Mutating a minibinder against the type IV secretion protein Rhs

The target is the Bryobacterales type IV secretion protein Rhs, or possibly one domain of it: MIHQRRRGRSSIVSGFFRFQGKGQTVSGHGDGDYVRLRDEFGNEWRGQAERQADDTIRFRFRDSDGNVISGVSDSYGVILRDEHGNTWRGFID

The starting design is a 91-residue minibinder: MSLRRFLAIVASNLLSAMDEDGLDSEEAREVARMYIDYARKRPELRYYAKILEAALEAGLSEDFYEALLKARNNPGQEEYYFREYYRRLLQ

The predicted pose of the binder on its target:
């Protein structure tokens, strides 16, 4: 018999996502595997936000050109890195 | 989101931007604008949007940076340190 000591938690992270980086904002709604964000110029970013066992959230997004932005959340918000070393900062509401 | 969570996130993200790009850098200012825009639309956060606006107008200073550090380092007292900064700014 295997015992689980941690409380059950949904791995699905849903809500309104907003991030700032490289002088632009991307935002949009999503549900775990289907997060769609748009920048101020209409470019679309697609990806995932998944809650980990340690209660952090892992993010991975790809823009229409294939550039990847990824990172993790903590209790203070979301900080992501793109492939060029730029930092993106934001939140999920 | 709750006021406490909002202020904690603001402090974390602005400190990150100010540390990486400079106190009154354009990137730090853009991060501040993002939170101002979010907070203006929510009555419970609107007063703090005013504080952030005032901080931008005065320049994202070492005094503001220290207020953010105090807010981050003192969970549950975030409002106090933002308000204390604002009070000093208005003198």
């Amino acid at each position: 018999m295997i015992h689980q000591r941690r409380r059950g938690r949904s791995s699905i992270v849903s809500g309104f996502f907003r991030f700032q980086g490289k002088g632009q904002t991307v935002s949009g709604h999503g549900d775990g595997d289907y997060v769609r964000l748009r920048d101020e110029f209409g470019n679309e970013w697609r990806g995932q936000a998944e809650r980990q066992a340690d209660d952090t959230i892992r993010f991975r997004f790809r823009d229409s050109d294939g550039n990847v932005i990824s990172g993790v959340s903590d209790s203070y918000g979301v900080i992501l890195r793109d492939e060029h070393g730029n930092t993106w900062r934001g939140f999920i509401d | 989101m709750s006021l406490r969570r909002f202020l904690a996130i603001v402090a974390s993200n602005l400190l990150s931007a100010m540390d990486e790009d400079g106190l009154d850098s354009e990137e730090a200012r853009e991060v501040a604008r993002m939170y101002i825009d979010y907070a203006r639309k929510r009555p419970e956060l609107r007063y703090y949007a005013k504080i952030l606006e005032a901080a931008l107008e005065a320049g994202l200073s070492e005094d503001f940076y220290e207020a953010l550090l105090k807010a981050r380092n003192n969970p549950g007292q975030e409002e106090y340190y933002f308000r204390e900064y604002y009070r000093r700014l208005l003198q």

The site is made mostly of target strands. Binder helix 1 runs past target Tyr76 and Arg89, with binder Glu20 forming salt bridges to target Arg81 and Arg89. Helix 2 covers target Arg18, Phe19 and Gln20 and reaches Asp93, and both helices rest against target Phe91.

All structures and binding outcomes here are computed predictions, and none comes from an experiment. Each candidate is compared with the template, meaning the best design so far.

The first candidate has alanine in place of Arg5 and tyrosine in place of Ser16, and it ranks far lower. In helix 1, Ser16 hydrogen bonds to target Arg89, while binder Arg5 only grazes target Ser75. The mutant has no reliable pose. A large ring may not fit where the serine sits, but the two mutations cannot be separated.

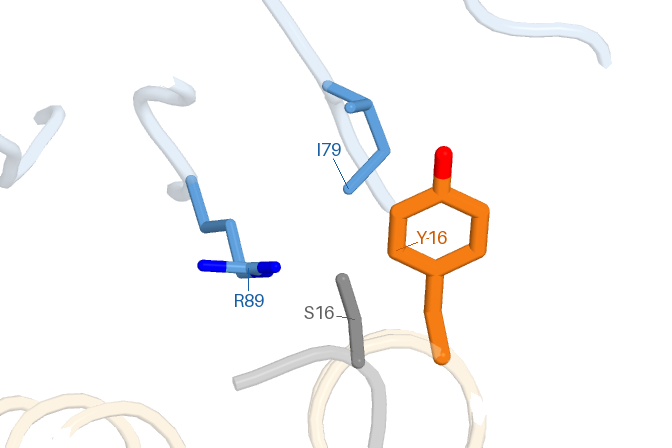
Tyrosine in place of Ser16 near target Ile79 and Arg89, with the old side chain gray, the new one orange and target residues blue. Here and below, any dashes link polar atoms that lie close in one sampled model; a bond that most other predictions lack is treated as absent in the text.

With phenylalanine in place of Tyr35, the predicted effect is positive. Either ring packs from helix 2 against target Phe91, and binder Ala8 now also meets target Tyr76. Since only a hydroxyl is removed, this spot probably prefers a fully nonpolar side chain. This candidate becomes the template.

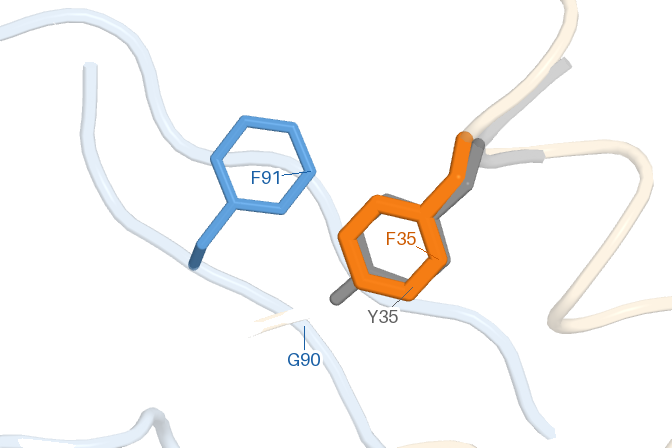
Phenylalanine in place of Tyr35, beside target Gly90 and Phe91.

Arginine in place of Glu30, together with proline in place of Tyr47, leaves the ranking about the same. On helix 2, the arginine keeps the contact with target Gln20 and reaches target Gly23, hydrogen bonding to its backbone. Position 47, in helix 3, has no lasting target contact in either form. Neither mutation is kept.

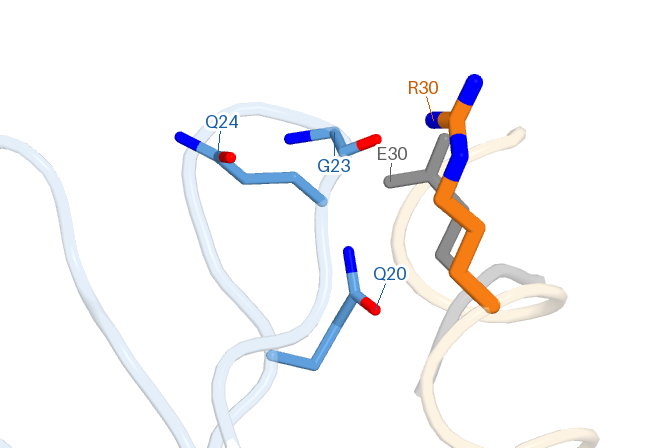
Arginine in place of Glu30, near target Gln20, Gly23 and Gln24.

On its own, arginine in place of Glu30 is neither favored nor disfavored by the calculation. It again adds contact with target Gly23, but binder Val31 loses its contact with target Gln20, so the changes may cancel. The template stays as it is.

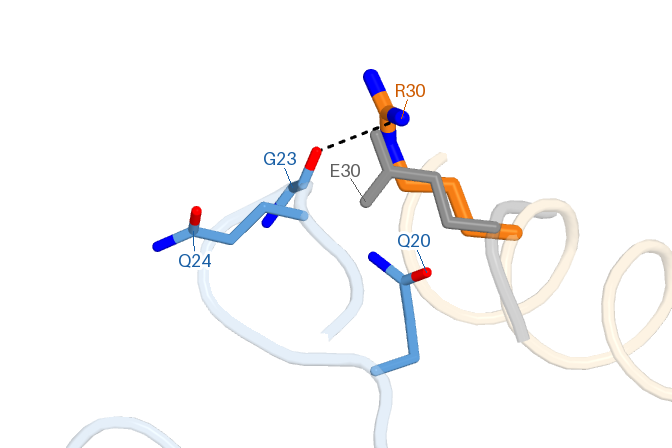
Arginine in place of Glu30 as a single mutation, with target Gln20, Gly23 and Gln24.

A candidate with arginine in place of Met1, glutamate in place of Asp21 and aspartate in place of Phe35 is predicted to bind more weakly. The N-terminal Met1 and Phe35 both lie against target Phe91, whereas the arginine loses contact and the aspartate hardly reaches it. Position 21 in helix 1 gives up a marginal contact with target Arg89. Replacing the nonpolar cover of Phe91 with charges is the likely cost, though no single mutation can be blamed.

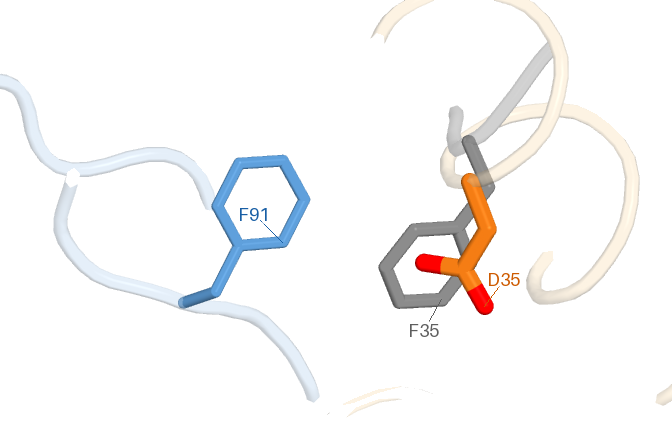
Aspartate in place of Phe35, next to target Phe91.

Aspartate in place of Met34 plus leucine in place of Arg42 ranks higher. On helix 2, Met34 spreads over target Arg18, Phe19, Gln20, Gly90 and Phe91. The aspartate still touches Gln20 and trades the broad packing for a salt bridge to Arg18 and a hydrogen bond to target Thr25. Loop position 42 loses its salt bridge to target Asp93, but binder Arg5 takes it over and also bonds to the backbone of target Ile92. Either mutation could be responsible, and both enter the template.

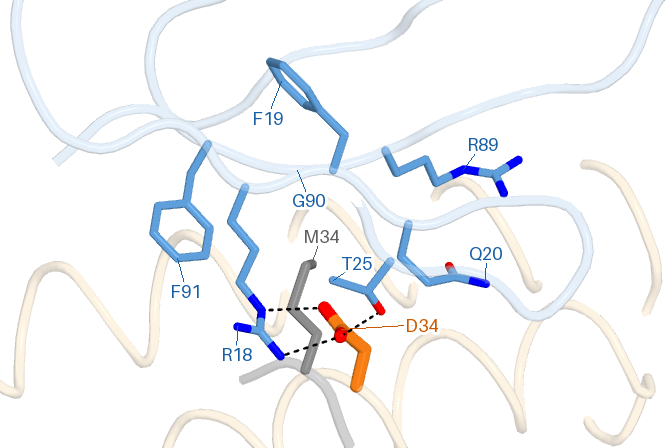
Aspartate in place of Met34, among target Arg18, Phe19, Gln20, Thr25 and Phe91.

Glutamine in place of Asn13 is disfavored by the calculation. The asparagine, in helix 1, only brushes the target here, while glutamine hydrogen bonds to the backbone of target Tyr76 and Gly90. However, target Arg89 loses its hydrogen bond from binder Ser16 and its packing with binder Ala17. The longer side chain seems to gain bonds at its neighbors' expense.

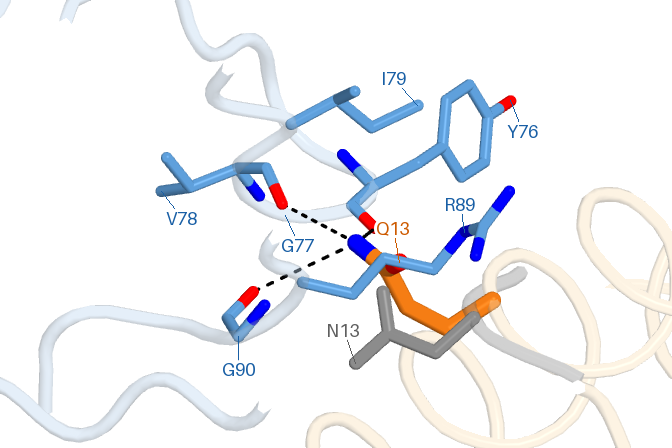
Glutamine in place of Asn13, with target Tyr76, Gly77, Arg89 and Gly90.

Putting tyrosine back in place of Phe35 has a negative predicted effect. The ring still meets target Phe91, and binder Tyr38 even regains a hydrogen bond to target Asp93, so the contacts do not explain the drop. It does agree with the earlier preference for a ring without the hydroxyl.

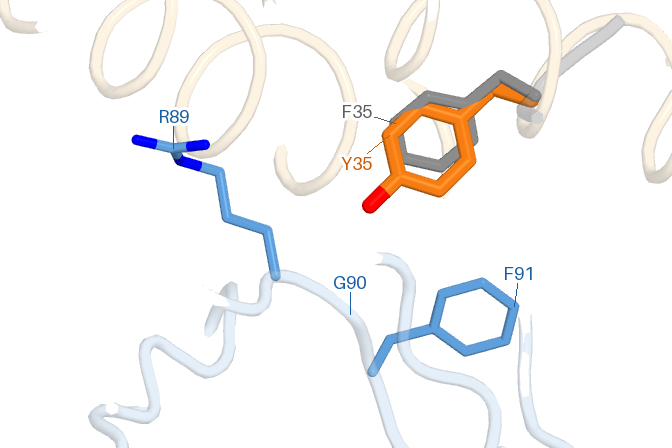
Tyrosine in place of Phe35, near target Arg89, Gly90 and Phe91.

Combining arginine in place of Glu30 with tyrosine in place of Phe35 also ranks lower. Position 30 swaps a hydrogen bond to target Gly23 for one to target Gln20, and position 35 stays on target Phe91. Binder Glu27 gains a salt bridge to target Arg89, but binder Arg5 and Asp34 lose their links to target Asp93 and Thr25, respectively. The tyrosine is the likelier culprit, since it is disfavored alone.

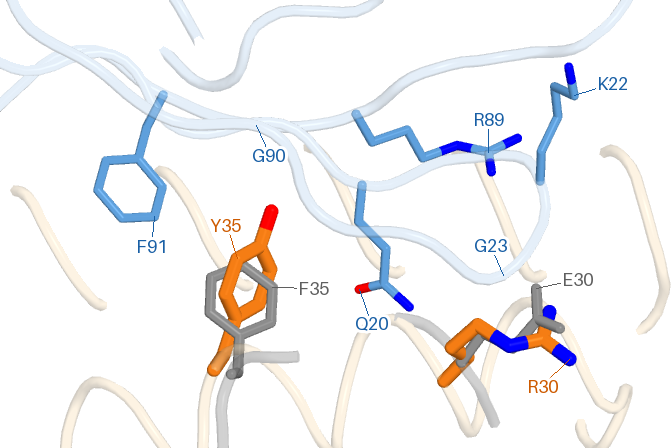
Arginine in place of Glu30 and tyrosine in place of Phe35, with target Gln20, Gly23, Arg89 and Phe91.

Glutamine in place of binder Glu20 makes little predicted difference. A salt bridge from helix 1 to target Arg89 gives way to hydrogen bonds with target Thr87 and Arg89, which apparently compensate for the lost charge. The template keeps its glutamate.

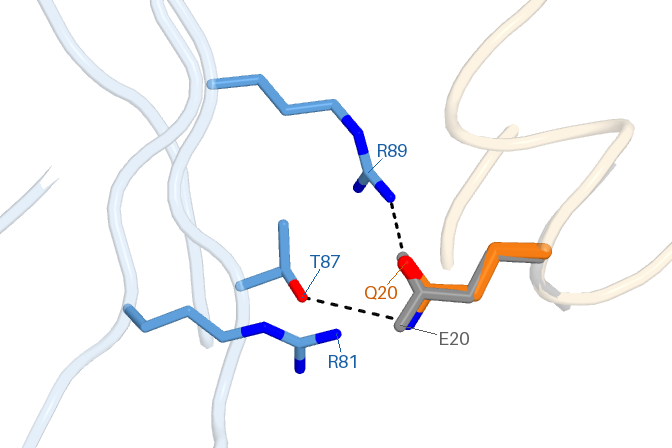
Glutamine in place of binder Glu20, facing target Arg81, Thr87 and Arg89.

The next candidate has arginine in place of Glu30, tyrosine in place of Asp34 and leucine in place of Phe35, and it is predicted to bind more tightly. Tyr34 gives up the salt bridge but lies across target Arg18, Phe19, Gln20 and Thr25, hydrogen bonding to the Phe19 backbone. Leu35 keeps a nonpolar contact with target Phe91, and binder Arg30 touches target Gly23 without the glutamate's hydrogen bond. Binder Glu27 now engages target Gln20 and Arg89. Wider coverage of the strand may be what helps, but the credit belongs to the set, and all three are carried forward.

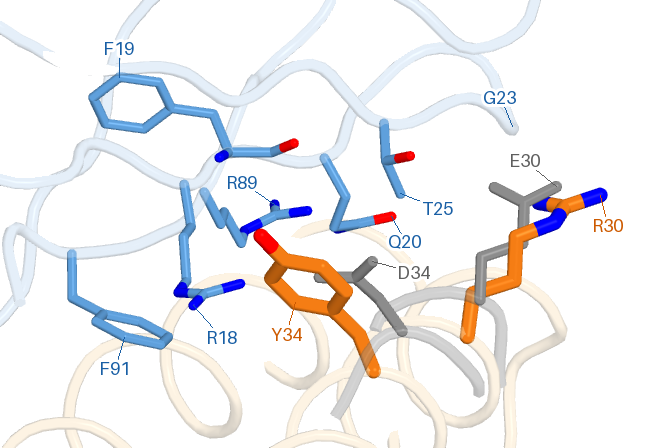
Tyrosine in place of Asp34 and arginine in place of Glu30, with target Arg18, Phe19, Gln20, Gly23 and Thr25.

Lysine in place of Glu27 with isoleucine in place of Arg30 is strongly disfavored. In the template, Glu27 on helix 2 hydrogen bonds to target Gln20 and pairs with target Arg89, while binder Arg30 touches target Gly23. The mutant cannot be placed with confidence, so repulsion between the lysine and Arg89 is only a plausible explanation.

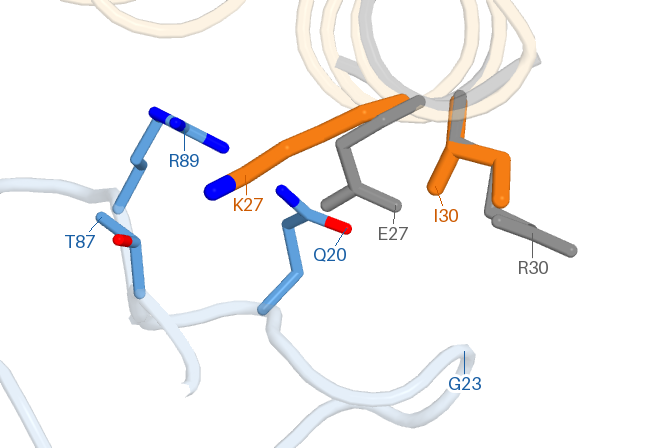
Lysine in place of Glu27 and isoleucine in place of Arg30, laid onto the template's pose near target Gln20, Gly23, Thr87 and Arg89.

Tyrosine in place of Glu27, with nothing else changed, ranks far lower too. Again no dependable pose emerges. Tyrosine cannot form the salt bridge to target Arg89 and is much bulkier, which suggests that the glutamate's charge, its fit or both matter here.

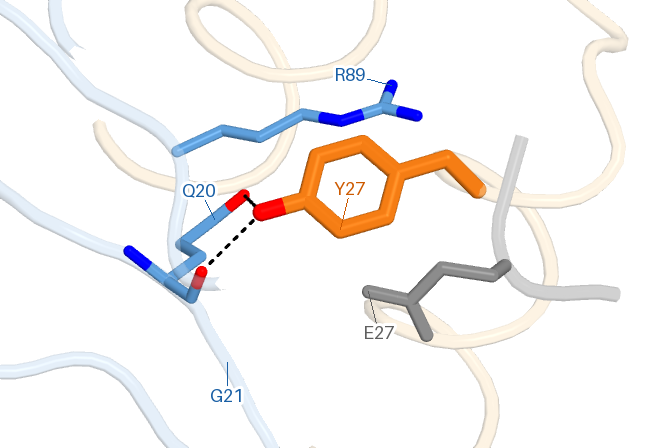
Tyrosine in place of Glu27, near target Gln20, Gly21 and Arg89.

Tryptophan in place of Tyr34 is favored by the calculation. The larger ring keeps the packing with target Arg18, Phe19, Gln20 and Thr25 and extends it to Gly90 and Phe91. That added coverage appears to outweigh losing the hydrogen bond to the Phe19 backbone and the contact between binder Arg30 and target Gly23. This is the new template.

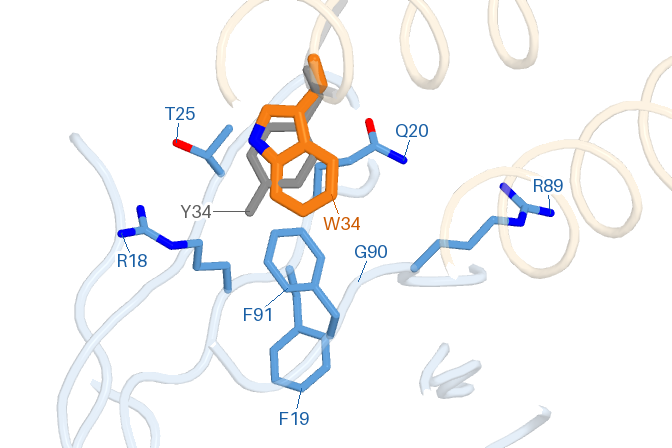
Tryptophan in place of Tyr34, with target Arg18, Phe19, Gln20, Thr25, Gly90 and Phe91.

For glutamine in place of Asn13 with valine in place of Leu23, the predicted effect is strongly negative. Glutamine keeps the hydrogen bond to the backbone of target Gly90 but loses the packing with target Arg89, and binder Met1 leaves target Asp93. Binder loop position 23 has no persistent target contact either way. Glutamine has already ranked lower alone, but these modest shifts do not explain so large a drop.

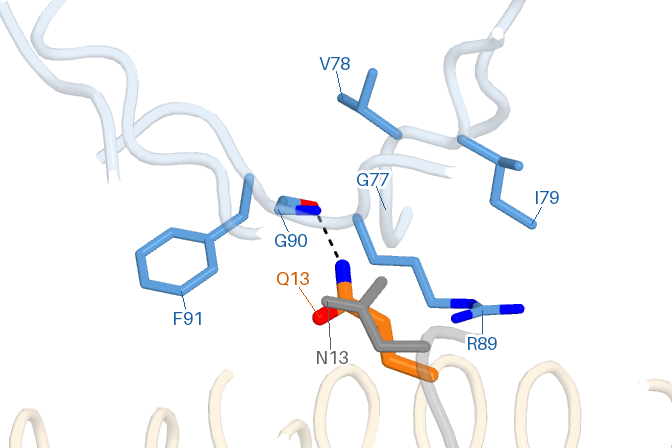
Glutamine in place of Asn13, near target Gly77, Ile79, Arg89, Gly90 and Phe91.

A candidate with leucine in place of Ile9 and lysine in place of Tyr38 is predicted to bind much more weakly. Ile9 in helix 1 sits against target Tyr76 and Phe91. Tyr38 in helix 2 contacts target Arg18 and Phe91 and hydrogen bonds to target Asp93. The mutant yields no trustworthy pose, and either mutation might disturb the packing around Phe91.

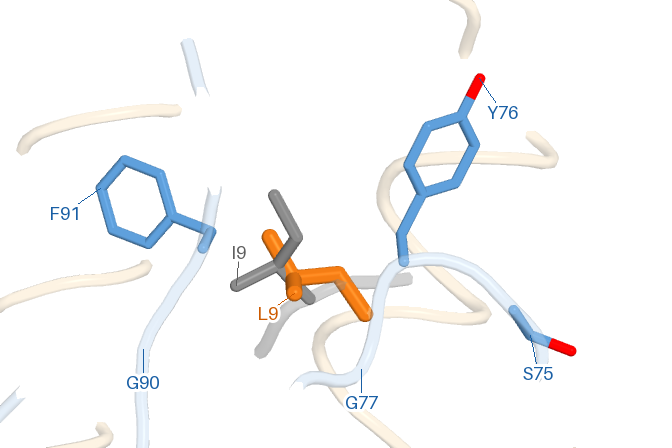
Leucine in place of Ile9, near target Ser75, Tyr76, Gly77 and Phe91.

The best design overall is the template carrying Trp34, which ranks far higher than the start and has a confidently predicted interface. Relative to the start, it has arginine in place of Glu30, tryptophan in place of Met34, leucine in place of Tyr35 and leucine in place of Arg42.

Its sequence is: MSLRRFLAIVASNLLSAMDEDGLDSEEARRVARWLIDYARKLPELRYYAKILEAALEAGLSEDFYEALLKARNNPGQEEYYFREYYRRLLQ

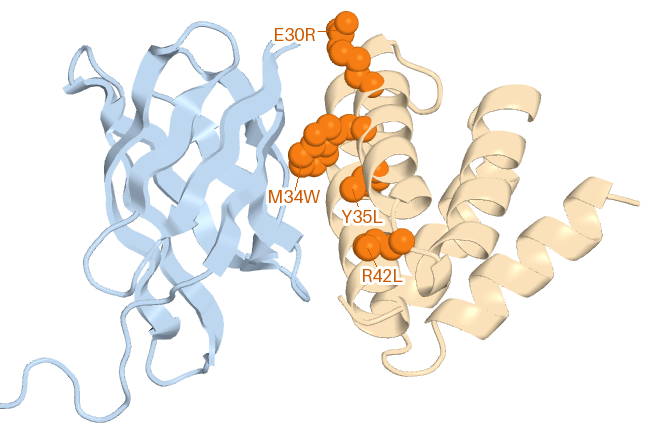
The whole final complex, with the target pale blue, the binder pale orange and side chains that differ from the start as orange spheres.

The predictions favor a binder that surrounds target Phe91 with nonpolar and aromatic side chains, here Met1, Ile9, Trp34, Leu35 and Tyr38. Position 34 does best with a large ring spanning from target Arg18 to Phe91. Position 35 suits a nonpolar residue: phenylalanine outranks tyrosine, and leucine works as part of a favored set. Binder Arg30 and Leu42 also arrive in sets and have no demonstrated benefit of their own.

Around target Arg89, the predictions favor compact or acidic partners, namely binder Asn13, Ser16, Ala17 and Glu27, with either glutamate or glutamine at position 20. They argue against replacing Glu27, lengthening Asn13 or restoring tyrosine at 35. On the less direct evidence of combined mutations, they also argue against bulk at position 16 and against charged residues at positions 1, 35 and 38, where the binder covers target Phe91.